# Fitting a minibinder to Buchnera glutaredoxin 4

How can a small helical protein grip a surface that mixes greasy side chains, opposite charges and exposed backbone? Glutaredoxin 4 from Buchnera aphidicola subsp. Schizaphis graminum poses this problem for an 83-residue minibinder. All structures and effects on binding here are computed from models, not measured.

Target sequence: MNVIEKIERQIKDNIILIYMKGTPQSPSCGFSAQAVQALSICGEKFAYVDILENLDIRKELPRYANWPTFPQLWIKGELIGGCSIILEMLENGELKKIISNAVLNSK

Starting binder: GDDDFFDDEEEELAELLGVFVRRFRRQPGRPPSRDELLREVRELKEDANEKYPPRMRNYAKRLFRFSDEEVADVLLRILRELQ

In silico complex, binder last:
């Protein structure tokens, strides 16, 4: 399976998916750590991909997504944004709303 | 190296520019020249309230911590990488 097919399957199969440096338990950079902390506050389960252990994805996802940075939060197959956007949406309450709606509408 | 496409300060700038780049690339056309990018950066800084969603406008003000040339250089690297 080529890398683009792998990415498309990951974002299709996972309602809430974060591409990050490291894991939620052991983030490898401050941007990934803050993004995962923000997601954890929202109280819903989420999937992750550690791009440090998936170098093909690390290389190709920015081109696929037209987004140059990690982390990248994907909800229902759509890119939401990176760390700064995630934190802004947490602060104004929009992150919880989009996550709750995505979980409700997937049932 | 390839592992560090942006350093930490450049990565913050790249995220700010990512919002703009996604809007820019959603308007198909020829690639901008270096001079056009410098003008775009100047206009972006002048019109940040119109270029970014309202919730991003405090972050967009961080563009002023960087020179127009630094912003344009990161923007060129993003556009080249995403091509």
């Amino acid at each position: 399976m080529n890398v683009i097919e792998k990415i498309e399957r990951q974002i299709k199969d996972n309602i809430i998916l974060i591409y990050m440096k490291g894991t939620p338990q052991s983030p490898s950079c401050g941007f990934s750590a803050q993004a995962v902390q923000a997601l954890s506050i929202c109280g819903e389960k989420f999937a992750y991909v550690d791009i440090l252990e998936n170098l093909d994805i690390r290389k190709e996802l920015p081109r696929y997504a037209n987004w140059p940075t990690f982390p990248q939060l994907w909800i229902k197959g759509e890119l939401i944004g990176g760390c700064s956007i995630i934190l802004e949406m947490l602060e104004n309450g929009e992150l919880k709303k989009i996550i709750s709606n995505a979980v409700l509408n997937s049932k | 190296g390839d592992d560090d496409f942006f350093d930490d300060e450049e990565e913050e700038l790249a995220e700010l520019l990512g919002v703009f780049v996604r809007r820019f690339r959603r308007q198909p056309g020829r690639p901008p020249s270096r001079d056009e990018l410098l003008r775009e950066v100047r206009e972006l800084k002048e019109d940040a309230n119109e270029k970014y969603p309202p919730r991003m406008r405090n972050y967009a003000k961080r563009l002023f911590r960087f020179s127009d040339e630094e912003v344009a250089d990161v923007l060129l690297r993003i556009l080249r990488e995403l091509q």

Each trial makes substitutions in the parent, the best binder so far.

## Helix 1 and the flanking contacts

Q: What do E15H in helix 1 and R55Y in a loop do in trial 1?

A: Predicted affinity decreases. The parent's Glu15 hydrogen-bonds to the backbone of target Cys83 and Ser84 and to the Ser84 side chain, while its Arg55 only grazes the target. The variant cannot be placed reliably; losing the carboxylate is a plausible but unisolated cause.

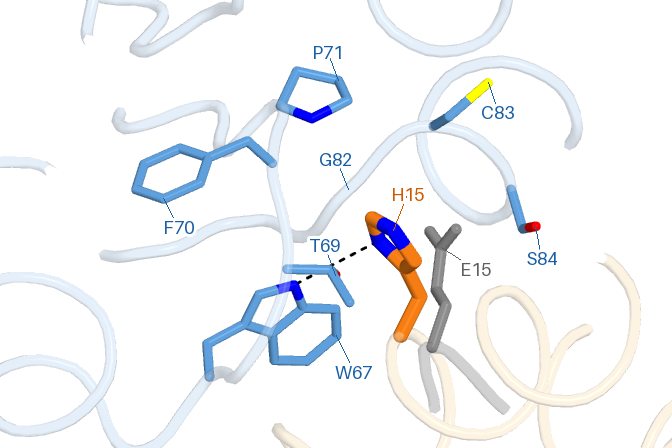
E15H near target Gly82, Cys83 and Ser84, with the old side chain gray, the new one orange and target residues blue. Only one of the repeated predictions is pictured each time, with dashes for its possible hydrogen bonds; the text goes by what most predictions agree on, which may be fewer bonds.

Q: Trial 2 makes L82V in helix 4. What happens?

A: Predicted affinity is about unchanged. Binder Leu82 rests against target Pro62, Arg63 and Asn66, whereas valine just brushes Asn66. New helix 1 contacts with target Phe31, Trp67 and Thr69 may compensate.

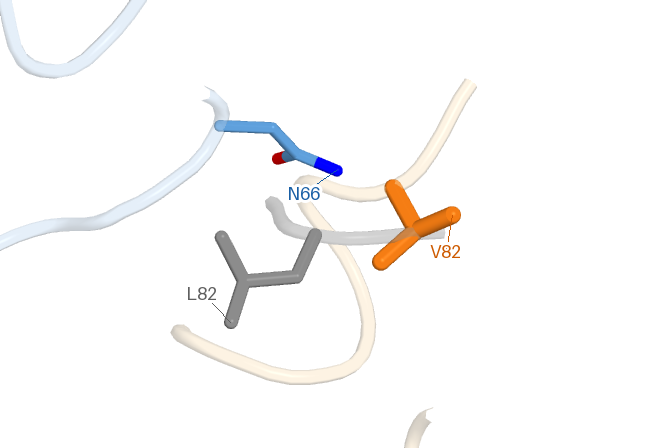
L82V beside target Asn66, with the old binder laid onto the new pose.

Q: How does trial 3 fare, with F6W in the opening loop and E11K and R22K in helix 1?

A: It ranks about level with the parent. Binder position 6 leaves target Pro68, Lys11 puts like charge near target Lys21 where Glu11 made a salt bridge, and Lys22 keeps only the contact with target Asn66. The pose shifts and binder Asp3 pairs with Lys21, perhaps offsetting the losses.

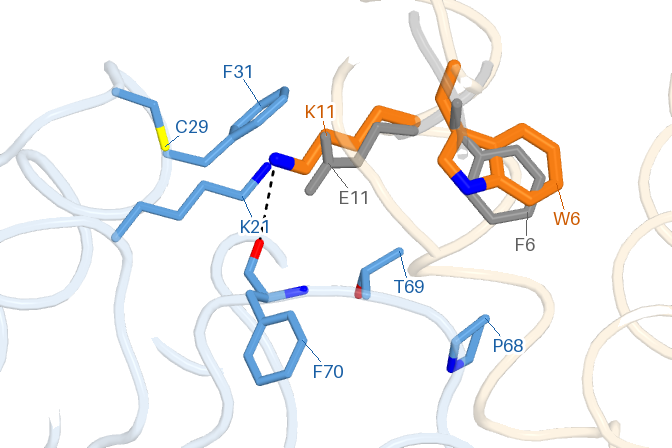
E11K and F6W with target Lys21, Phe31 and Pro68.

Q: What about R22Q alone, in trial 4?

A: Predicted binding hardly changes. Binder Arg22 hydrogen-bonds to the backbone of target Ala65 and lies against Asn66 and Trp67; glutamine only skims Asn66. Arginine seems dispensable in this parent.

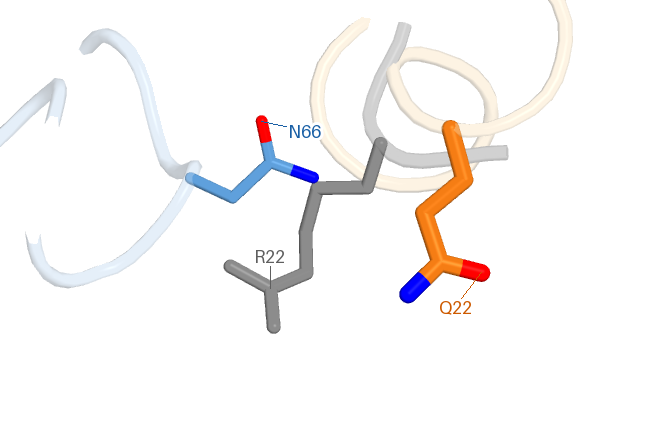
R22Q beside target Asn66, with the old binder laid onto the new pose.

Q: Trial 5 combines E11K, Y59L in helix 3 and L82Q. How does it rank?

A: It ranks worse, with no dependable placement. The parent's Glu11 pairs with target Lys21, its Tyr59 touches target Ser84, and its Leu82 covers the target's Pro62 region. Since trial 3 tolerates E11K, charge reversal alone is an incomplete explanation.

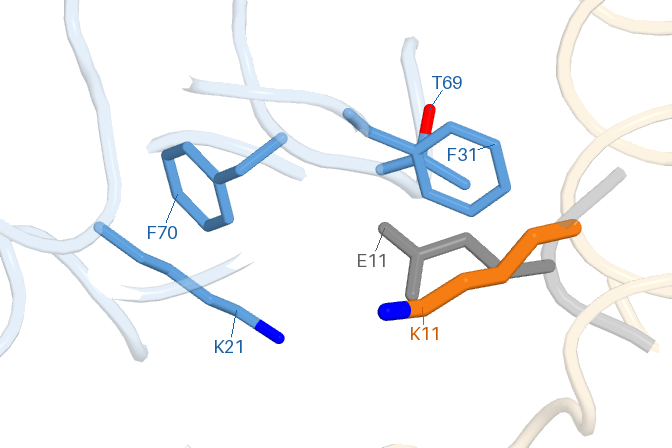
E11K near target Lys21, Phe31 and Thr69.

Q: What follows from D8Y and E15F, both in helix 1, in trial 6?

A: Predicted affinity is lower, and the binding mode becomes uncertain. Binder Asp8 has no steady target contact. Suspicion falls on binder Phe15, whose ring cannot replace the glutamate's hydrogen bonds, although the pair is not separated.

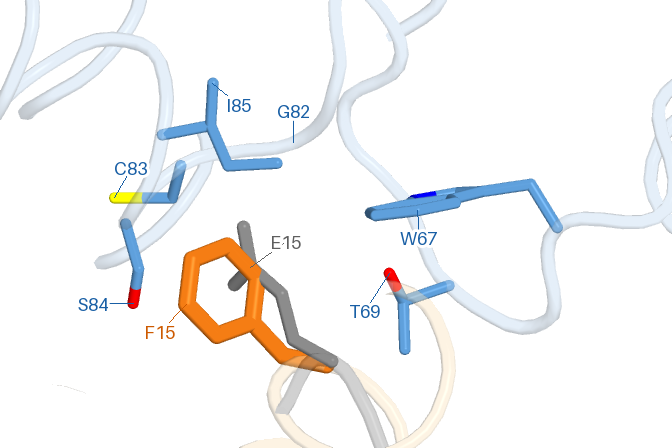
E15F near target Cys83 and Ser84, with the variant laid onto the parent's pose.

Q: What does E15P do in trial 7?

A: It is expected to hurt, and no convincing complex emerges. Proline offers no side-chain acceptor for target Cys83 and Ser84, and may also distort the binder's helix 1.

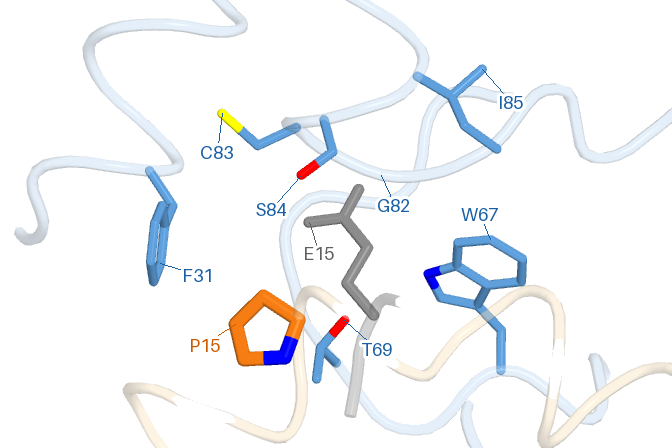
E15P near target Gly82, Cys83 and Ser84.

Q: Trial 8 pairs E11T with R55I. What is the result?

A: The variant is predicted to bind worse. Threonine cannot reproduce binder Glu11's salt bridge to target Lys21, and isoleucine puts a hydrophobic group where binder Arg55 skirts target Glu88 and Glu94. Without a reliable pose, the cause stays open.

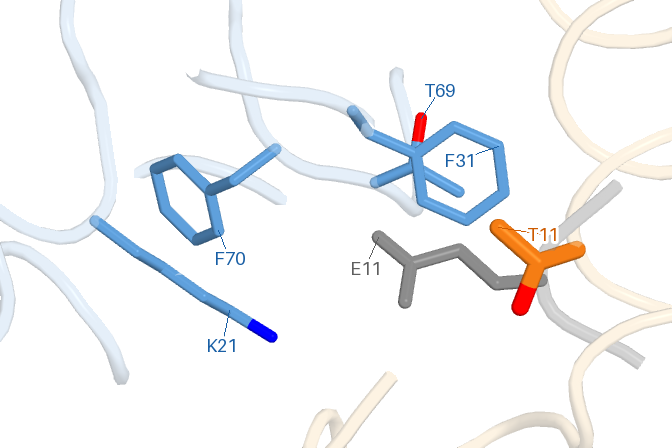
E11T near target Lys21, Phe31 and Thr69.

Q: What does E15D do in trial 9?

A: Predicted affinity increases, and this becomes the parent. Binder Asp15 retains the hydrogen bonds to target Cys83 and Ser84, although close packing there lapses and binder Arg22 leaves target Trp67. The shorter side chain may hold the same carboxylate with less flexibility to give up on binding.

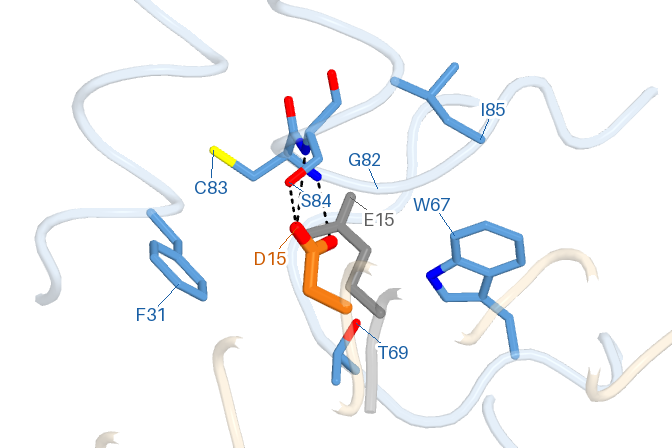
E15D with target Gly82, Cys83 and Ser84.

## The start of helix 3

Q: Trial 10 makes R55S, N58K and Y59T. How does it compare?

A: It ranks better, and all three are carried forward. Binder Ser55 gives up the salt bridge that Arg55 makes to target Glu94 in this parent. However, binder Lys58 pairs with target Glu91 and lies against Glu88, where Asn58 made no steady contact. Binder Thr59 keeps tyrosine's contact with target Ile85 and adds hydrogen bonding to Glu88, as does the Lys58 backbone. Together they probably suit this acidic patch better.

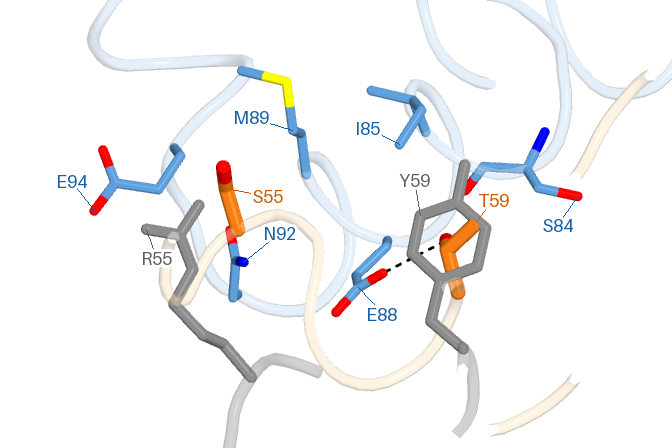
Y59T and R55S with target Ile85, Glu88, Asn92 and Glu94.

## The opening loop and hydrophobic contacts

Q: What is the effect of D4N, in the opening loop, in trial 11?

A: Predicted affinity stays about the same, so the parent is kept. Binder Asp4 only grazes target Arg58, and asparagine makes no steady contact, suggesting that this charge contributes little here.

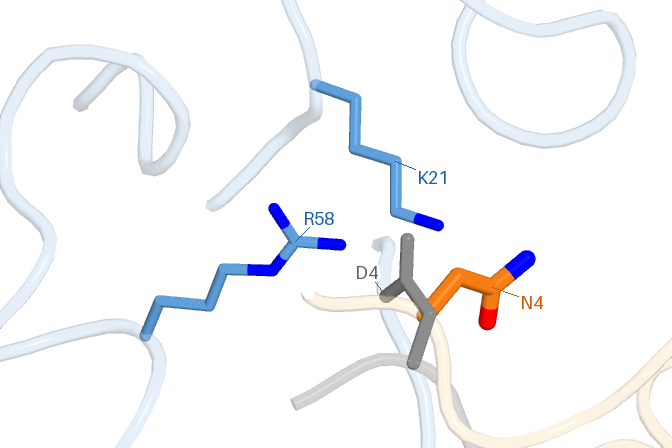
D4N near target Lys21 and Arg58.

Q: How do V19A in helix 1 and M56Q in the loop before helix 3 fare in trial 12?

A: They are expected to help, and both are kept. Binder Ala19 still touches target Trp67 but drops valine's contact with Ile85, while binder Gln56 meets Ile85 as methionine did. Binder Leu82 also loses contact with target Arg63. These contacts do not explain the gain, though alanine's preference for helices could contribute.

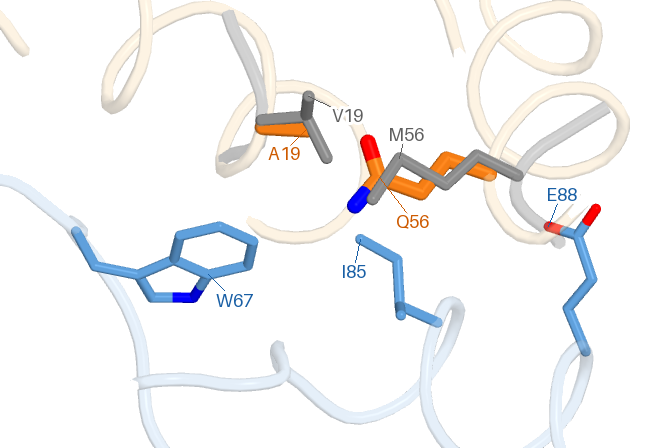
V19A and M56Q with target Trp67, Ile85 and Glu88.

Q: Trial 13 brings D2L in the opening loop, F24L in helix 1 and L44I in helix 2. What happens?

A: Predicted affinity is higher, giving a new parent. Binder Leu2 settles against target Pro68, a nonpolar ring that Asp2 did not engage. Neither Leu24 nor Ile44 of the binder steadily touches the target, though Phe24 brushed target Asn66. Binder Asp3 takes over the salt bridge to target Lys21 from Glu11, and binder Val21 leaves Asn66. The loop's new contacts are a plausible source of the gain, but no substitution is isolated.

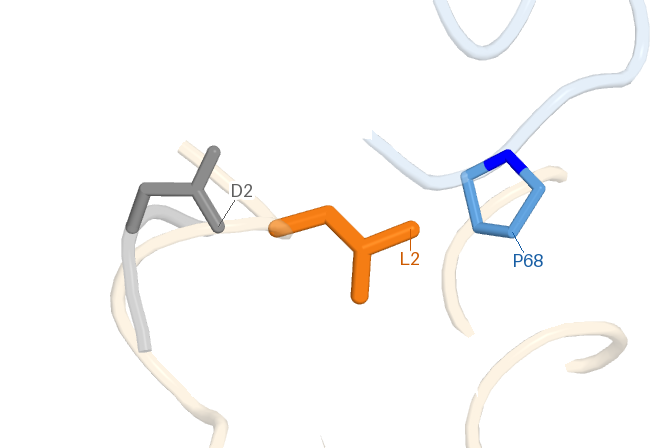
D2L beside target Pro68, with the old binder laid onto the new pose.

## The interface edges and helix framework

Q: What do D8T and E12H in helix 1, with R57K in helix 3, do in trial 14?

A: Predicted affinity decreases. Binder position 8 stays clear of the target, His12 meets target Phe31 more fully than Glu12 did, and Lys57 preserves arginine's backbone hydrogen bond to target Glu88. Binder Asp3 loses packing against target Lys21, but the contacts offer no clear explanation.

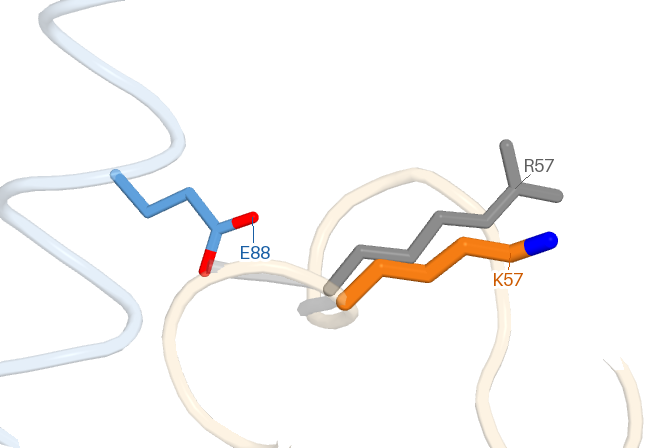
R57K beside target Glu88.

Q: Trial 15 combines R22N, Q27R in the loop after helix 1, and E81A in helix 4. How does it rank?

A: It ranks far worse, and cannot be positioned with confidence. In this parent, Arg22 spans target Ala65, Asn66, Trp67 and Leu79, Glu81 hydrogen-bonds through its backbone to target Arg63, and Gln27 makes no steady contact. Asparagine may be too short and helix-unfriendly, but an earlier parent tolerates lysine and glutamine there, and the other substitutions may share the blame.

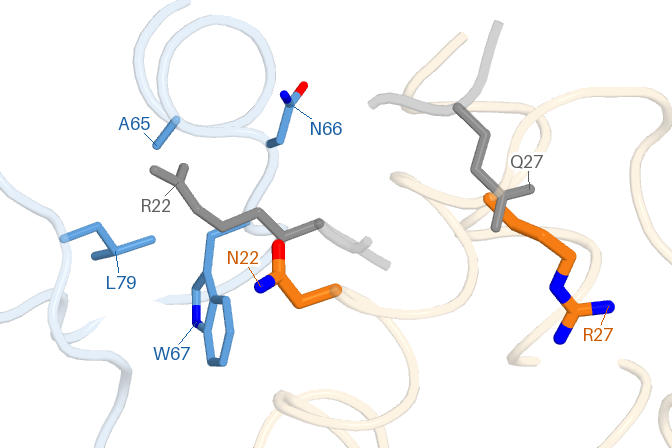
R22N and Q27R with target Ala65, Asn66, Trp67 and Leu79.

Q: What about L37A in helix 2 and F64L in helix 3, in trial 16?

A: The variant is predicted to bind worse. Neither position steadily contacts the target, before or after. Yet binder Val21 moves from target Pro68 to Asn66, and binder Arg22 loses its hold on Asn66. Smaller side chains may loosen the fold that presents helix 1.

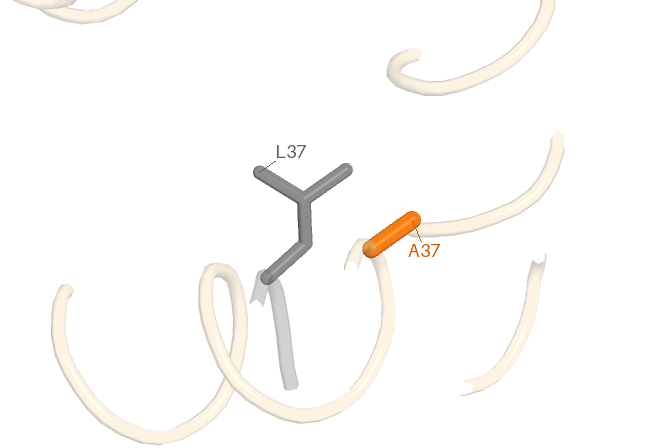
L37A, with no target residue close enough to be drawn.

## What this target wants

The best design comes from trial 13 and ranks far better than the start, with a confidently predicted interface. It carries D2L, E15D, V19A, F24L, L44I, R55S, M56Q, N58K and Y59T.

Final binder: GLDDFFDDEEEELADLLGAFVRRLRRQPGRPPSRDELLREVREIKEDANEKYPPSQRKTAKRLFRFSDEEVADVLLRILRELQ

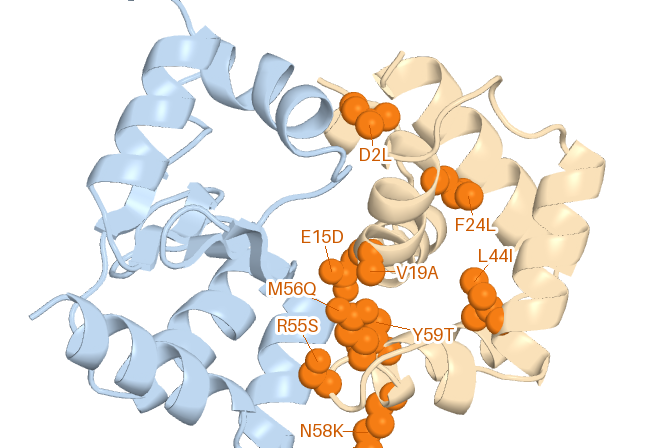
The final complex, with the target pale blue, the binder pale orange and side chains that differ from the start as orange spheres.

The predictions most clearly favor a carboxylate at binder position 15, preferably aspartate, facing target Cys83 and Ser84. With less certainty, since they arrive in groups, they favor binder Lys58 and Thr59 against target Glu91 and Glu88, binder Leu2 on target Pro68, and a small Ala19 at target Trp67. An acidic binder residue, ultimately Asp3, pairs with target Lys21. Binder Arg22 and Leu82 cover the target's Asn66 region, although both tolerate some substitution in the starting design.

The predictions argue against proline or aromatic rings at binder position 15 and against combining R22N, Q27R and E81A. They also disfavor shrinking binder Leu37 and Phe64 together, even though neither steadily touches the target.